Point mutations in a minibinder against a rhodanese domain-containing protein

The target is a rhodanese domain-containing protein from Bacteroidota.

Target sequence: MISTTFLSVKSQDNNSYDQLLQTYYKGTVELIKPAQLNHELETDSSIIILDTREKNEYKVSRLKNAIYAGYDNFNIKKFKNLPKDSKIVVYCSIGARSENIGEKLNSKGFNNVYNLYGGIFEWKNLGYPVYDSNSAETENVHVYSKEWGVWLEKGNKIYDK

Starting minibinder sequence: LNIALMSAREFVEYLEKLMKKYPEQFQRLEEMYAEEKREDGKFTVHDFYLEHKEEFQELLNLIKSAGDEEGVVIFEALIERIKYPP

Predicted structure:
Amino acid sequence: MISTTFLSVKSQDNNSYDQLLQTYYKGTVELIKPAQLNHELETDSSIIILDTREKNEYKVSRLKNAIYAGYDNFNIKKFKNLPKDSKIVVYCSIGARSENIGEKLNSKGFNNVYNLYGGIFEWKNLGYPVYDSNSAETENVHVYSKEWGVWLEKGNKIYDK
Amino acid sequence: LNIALMSAREFVEYLEKLMKKYPEQFQRLEEMYAEEKREDGKFTVHDFYLEHKEEFQELLNLIKSAGDEEGVVIFEALIERIKYPP
Repeated sequence: MISTTFLSVKSQDNNSYDQLLQTYYKGTVELIKPAQLNHELETDSSIIILDTREKNEYKVSRLKNAIYAGYDNFNIKKFKNLPKDSKIVVYCSIGARSENIGEKLNSKGFNNVYNLYGGIFEWKNLGYPVYDSNSAETENVHVYSKEWGVWLEKGNKIYDK
Repeated sequence: LNIALMSAREFVEYLEKLMKKYPEQFQRLEEMYAEEKREDGKFTVHDFYLEHKEEFQELLNLIKSAGDEEGVVIFEALIERIKYPP
């Protein structure tokens, strides 16, 4: 019987996305689940949401009020004036890139940083809304690539510019 | 075979089918990953790929040489995920 635990994929289990995420996360940044973030956003307008994807991904759609932070061109100096105890939630497609950005924030003394568990994919898969550049709700989500798009179960998969 | 239209469940099923075709090769990769993961709990599958690119390429070449077109599509998709975790 073949097990593929190093690949984070098991045919016998309907939660294969969770298994995949466990092999990609280093575990260096605290996690926040989409349901918890959605709940907290109802009552806490001070939460800072950073989109750590590339600009073309952000342009397709993002979490409400998410600030473009980027990954390859992330500039920590843009956040130097934020209080170090600001609650910051970083996210990307699945949470792998944003874990690295959360590490950079932690290294600069930010002490209230969370990585969105499962990224925008899990957020959308759980039915939470995303918004386009005009702040209108959209079903479009950039899936990074056709291959990564298999993990987006709801919405319209976008993988071009 | 069209990855763009594939569900996660379908991908898992195709990957399992591929693993049954090349069981010794996949078992070797799994054993190597498991050893490093036991030694370092922060070790990721991306780290594993970076350290073992040649082993992944050898398996891809084997699948190609067998004329297994479906297997090539699935294994390349797996590698792409491991290479560029989003």

The structures and binding outcomes described here are all predictions, with no experimental measurements behind them.

1. Tyr84Ile puts a branched aliphatic side chain in the binder's C-terminal loop, where the tyrosine rests against target Tyr144. Predicted binding goes down. The variant cannot be placed reliably on the target, so there are no new contacts to interpret, and the starting design remains the parent.

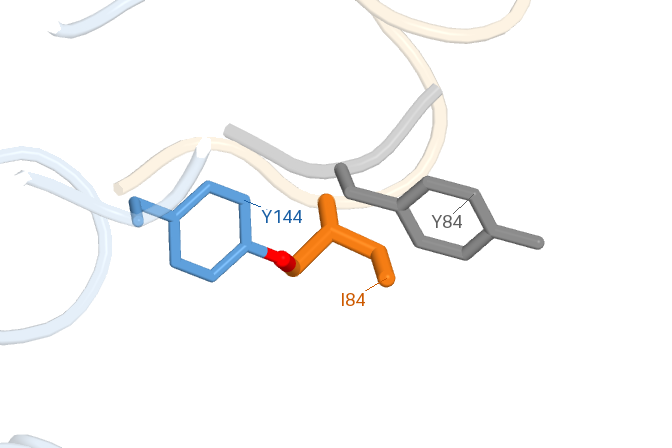
Tyr84Ile beside target Tyr144, with the old side chain in gray, the new one in orange and the target in blue. These views use one predicted model apiece and draw its polar contacts as dashes; the text counts only contacts that most of the models share.

2. Pro86Trp replaces the binder's last residue, which sits against target Ser93, Ile94, Tyr144 and Trp148 and shares a main-chain hydrogen bond with Ile94. The prediction places this variant below the parent. Its binding mode is uncertain, but a site that takes a compact, rigid proline may be poorly shaped for an indole.

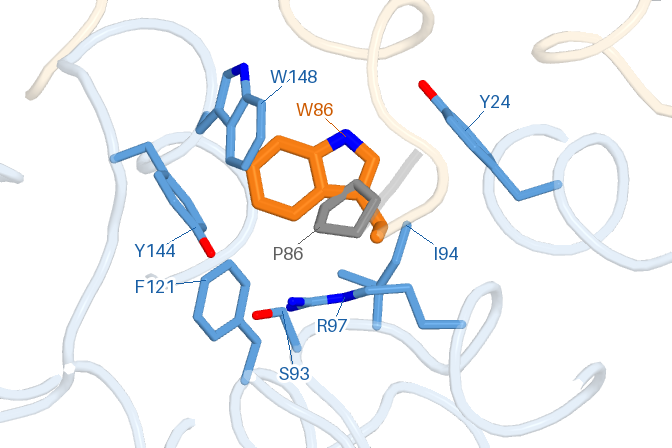
Pro86Trp among target Tyr24, Ser93, Ile94, Arg97, Phe121, Tyr144 and Trp148.

3. Tyr84Phe removes only the hydroxyl from the binder ring that lies against target Tyr144. The modelled outcome for target engagement is a loss. No well-defined complex emerges, and we can say only that the ring alone does not reproduce what tyrosine provides.

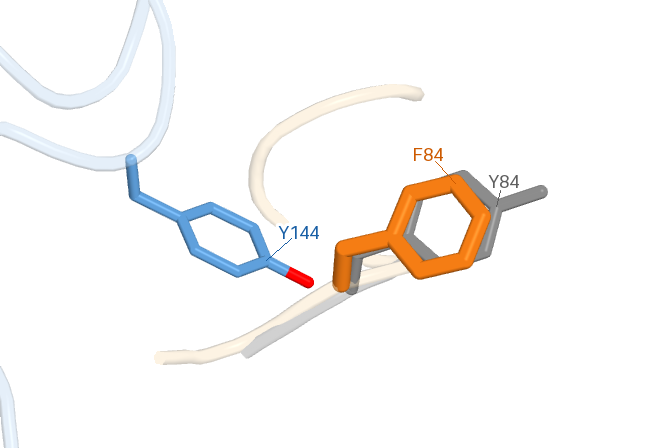
Tyr84Phe next to target Tyr144.

4. Ile3Met puts a longer, unbranched side chain in the binder's N-terminal loop, where the isoleucine contacts target Glu147. This is predicted to be a poorer binder than the parent. Methionine's extra flexibility could be a cost, though the variant's position on the target is too uncertain to support a structural explanation.

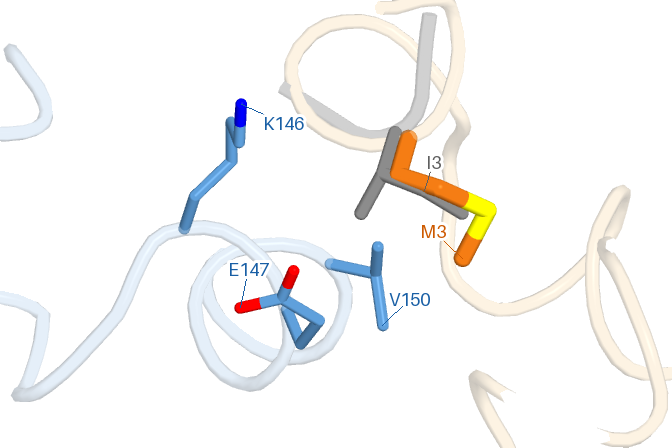
Ile3Met with target Lys146, Glu147 and Val150.

5. Tyr84Asn exchanges the binder ring against target Tyr144 for a small polar amide. According to the prediction, this variant binds far better than the parent. Asn84 still contacts Tyr144, and its backbone now hydrogen-bonds to target Trp148. Elsewhere, binder Tyr33 reaches target Thr23, while binder Pro85 leaves target Ala96. Asparagine tolerates backbone conformations that tyrosine, phenylalanine and isoleucine adopt less readily, so it may let the tail settle into a better fit. This variant becomes the parent.

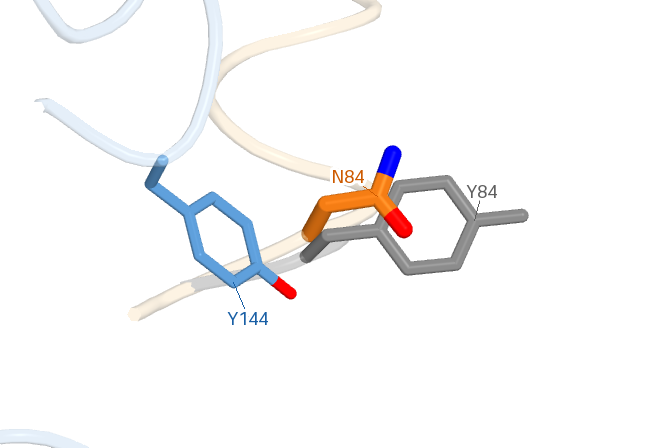
Tyr84Asn alongside target Tyr144.

6. Asn61Asp adds a negative charge to binder helix 3, at a position with no persistent target contact. With this mutation in the sequence, affinity is expected to be lower. The aspartate also stays clear of the target, yet binder Tyr33 loses target Thr23 and binder Thr44 loses target Tyr24. The effect seems indirect, and the contacts do not show how it travels.

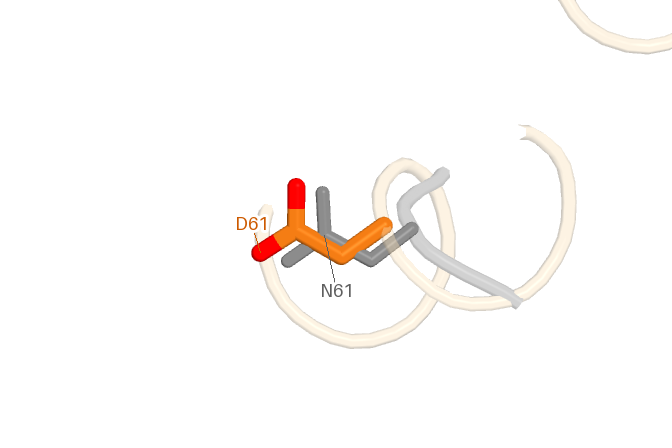
Asn61Asp, with no target residue near enough to draw.

7. Tyr33Trp enlarges an aromatic residue in binder helix 2 that, in the parent, lies against target Thr4, Thr5, Phe6 and Thr23. Computed binding falls sharply, and the variant finds no dependable placement on the target. The tyrosine bridges separate stretches of the target chain, and a bulkier ring may not fit between them.

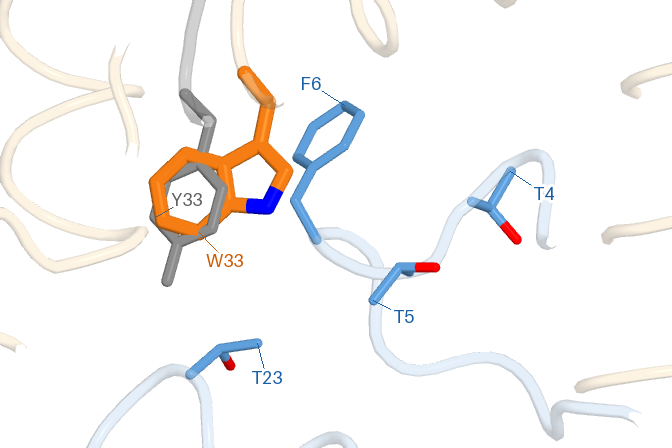
Tyr33Trp with target Thr4, Thr5, Phe6 and Thr23.

8. Leu15Lys puts a charged side chain in binder helix 1, where the leucine makes a hydrophobic contact with target Leu7. The calculation ranks this variant above the parent. Lys15 only grazes target Phe6 and Ser8, while binder Pro86 gains a main-chain hydrogen bond with target Ala96. A flexible side chain ending in an amine could suit the exposed backbone of the target's N-terminal loop, although such light contacts do not establish that. Lys15 is carried forward with Asn84.

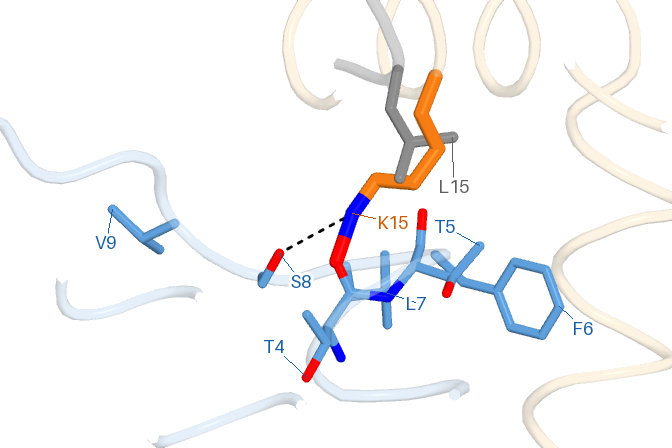
Leu15Lys along the target stretch from Thr4 to Val9.

9. Pro86Phe changes the binder's terminal proline, which contacts target Ser93, Ile94, Tyr144 and Trp148 and now has main-chain hydrogen bonds to Ile94 and Ala96. The predicted result for engagement is a large loss. The phenylalanine keeps those packing partners and adds target Arg97, Phe121 and Val143, but the hydrogen bonds disappear. Binder Tyr33 also loses target Thr23, and the backbone of binder Arg81 loses its bond to target Trp148. Taken with the tryptophan variant, this suggests that a large ring displaces the terminal backbone, at a cost that extra packing cannot repay.

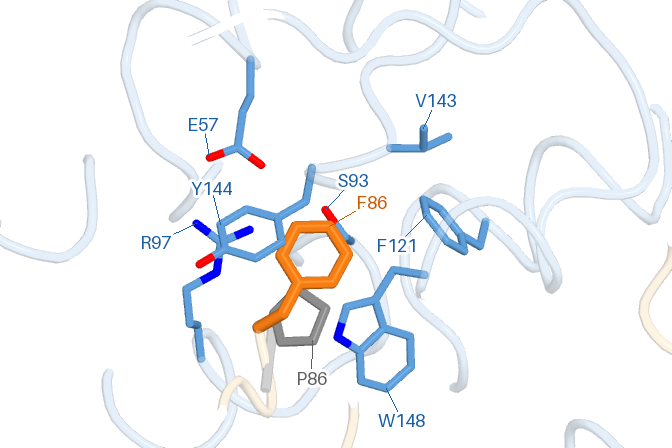
Pro86Phe among target Glu57, Ser93, Arg97, Phe121, Val143, Tyr144 and Trp148.

10. Ala8Leu adds bulk in binder helix 1, where the alanine touches target Trp151 and shares a main-chain hydrogen bond with target Val150. The model makes this a likely weaker binder than the parent. Leu8 contacts both residues but gives up the hydrogen bond. Binder Arg81 and Asn84 lose their backbone bonds to target Trp148, bonding instead to target Glu147 and Tyr144, respectively. Alanine probably allows a close approach that leucine disturbs.

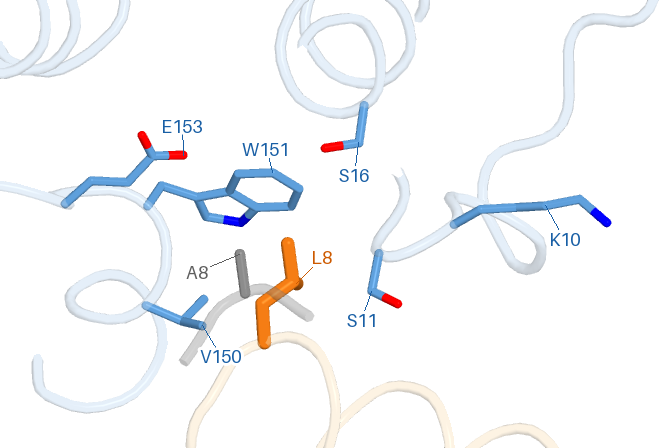
Ala8Leu with target Lys10, Ser11, Ser16, Val150, Trp151 and Glu153.

11. Lys42Asp shortens and reverses the charge of a binder loop residue that leans on target Thr28. By the prediction, the variant binds far worse than the parent, and its bound arrangement is unresolved. Aspartate lacks lysine's long aliphatic stem, which may be what Thr28 needs, but this mutation cannot separate length from charge.

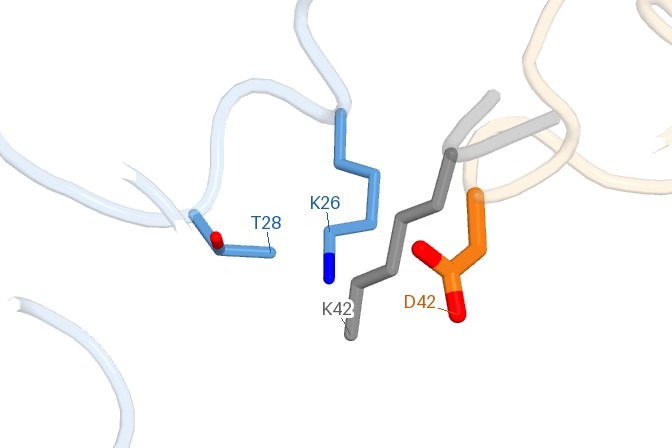
The Lys42Asp variant laid onto the parent's pose, with target Lys26 and Thr28.

12. Ala77Met lengthens a residue in binder helix 4 that only brushes target Glu147. Once methionine is there, expected affinity is much lower. Met77 makes fuller contact with Glu147, binder Met6 reaches target Val150, and the backbone of binder Ile82 bonds to target Tyr24. However, binder Arg81 loses Glu147, and both it and binder Asn84 lose their backbone bonds to target Trp148. The methionine may crowd out Arg81, one helical turn away, and so unseat the tail.

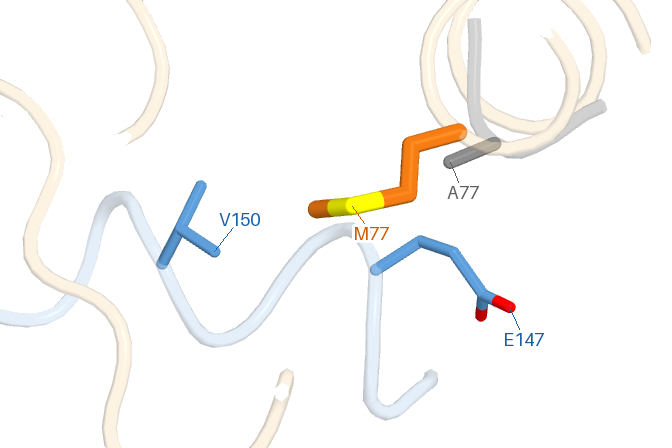
Ala77Met near target Glu147 and Val150.

13. Arg9Pro alters a position in binder helix 1 that, in the parent, has just a glancing contact with target Gln12. Modelled binding drops steeply. Pro9 makes no lasting contact, and binder Pro86 loses its main-chain bond to target Ala96. Because the arginine touches so little, the likelier cause is distortion of the helix by proline, which has a constrained backbone and no amide hydrogen.

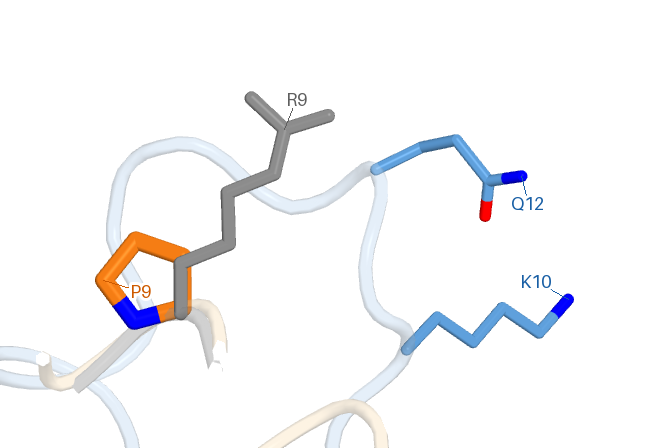
Arg9Pro with target Lys10 and Gln12.

14. Arg81Met removes a charge from binder helix 4, where the arginine lies against target Glu147 and Trp148 and bonds to Trp148 through its backbone. The prediction puts this variant above the parent. Met81 keeps both packing partners, and its backbone bonds to target Tyr24 instead. The backbone of binder Ile82 also bonds to Tyr24, that of binder Met6 bonds to target Lys157, and binder Phe11 meets target Val150. Despite the nearby glutamate, arginine's useful part seems to be its nonpolar stem, which methionine mimics without a charge to desolvate. Met81 joins the parent.

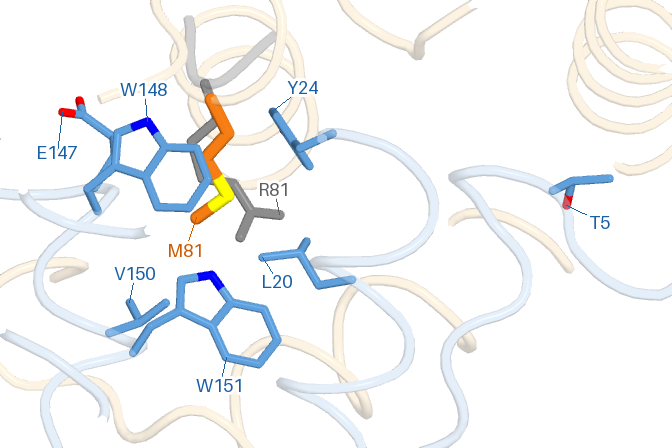
Arg81Met among target Thr5, Leu20, Tyr24, Glu147, Trp148, Val150 and Trp151.

15. Ala34Ser adds a hydroxyl in binder helix 2, where the alanine has no sustained target contact. The computed outcome for engagement is essentially no change. Serine finds no stable partner either, which probably explains the result, and the parent keeps its alanine.

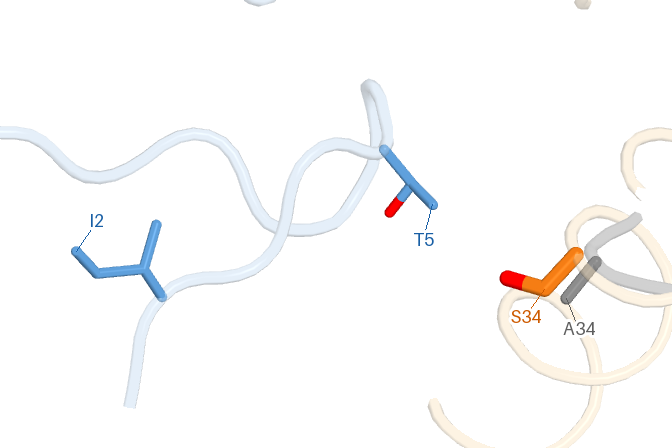
Ala34Ser with target Ile2 and Thr5.

The best design carries Leu15Lys, Arg81Met and Tyr84Asn, and is predicted to bind far better than the starting design, with a confidently modelled interface.

Final sequence: LNIALMSAREFVEYKEKLMKKYPEQFQRLEEMYAEEKREDGKFTVHDFYLEHKEEFQELLNLIKSAGDEEGVVIFEALIEMIKNPP

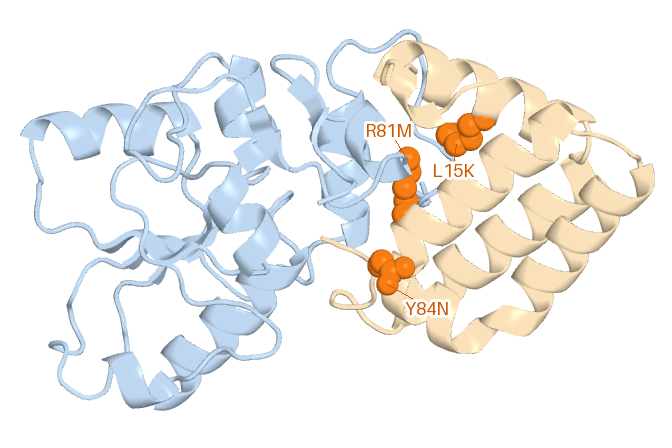
The whole final complex, with the target in pale blue, the binder in pale orange and the side chains that differ from the start as orange spheres.

The predictions favor a binder whose backbone can approach this target closely enough to hydrogen-bond. In the binder's tail, that means asparagine at 84, against target Tyr144 and bonded to Trp148, and proline at 86, bonded to target Ile94. They prefer uncharged methionine at binder position 81, against target Glu147 and Trp148, and small side chains at binder positions 8 and 77. At binder position 15 they favor lysine, which in the final model hydrogen-bonds to the backbone of target Leu7 and Val9.

The modelled interface also rests on hydrophobic packing. Binder Tyr33, Val45, Phe48 and Phe56 surround target Phe6, while binder Met19 and Phe26 cover target Leu7. Of these binder residues only Tyr33 is tested, and it is preferred to tryptophan. Binder Ile3 and Lys42 likewise outperform their replacements.

The predictions argue against large rings at binder position 86, added bulk at 8, 33 or 77, isoleucine or phenylalanine at 84, proline at 9, and aspartate at 42 or 61. More side-chain contact is no guarantee of better predicted binding here, especially when it costs the binder's tail its backbone hydrogen bonds.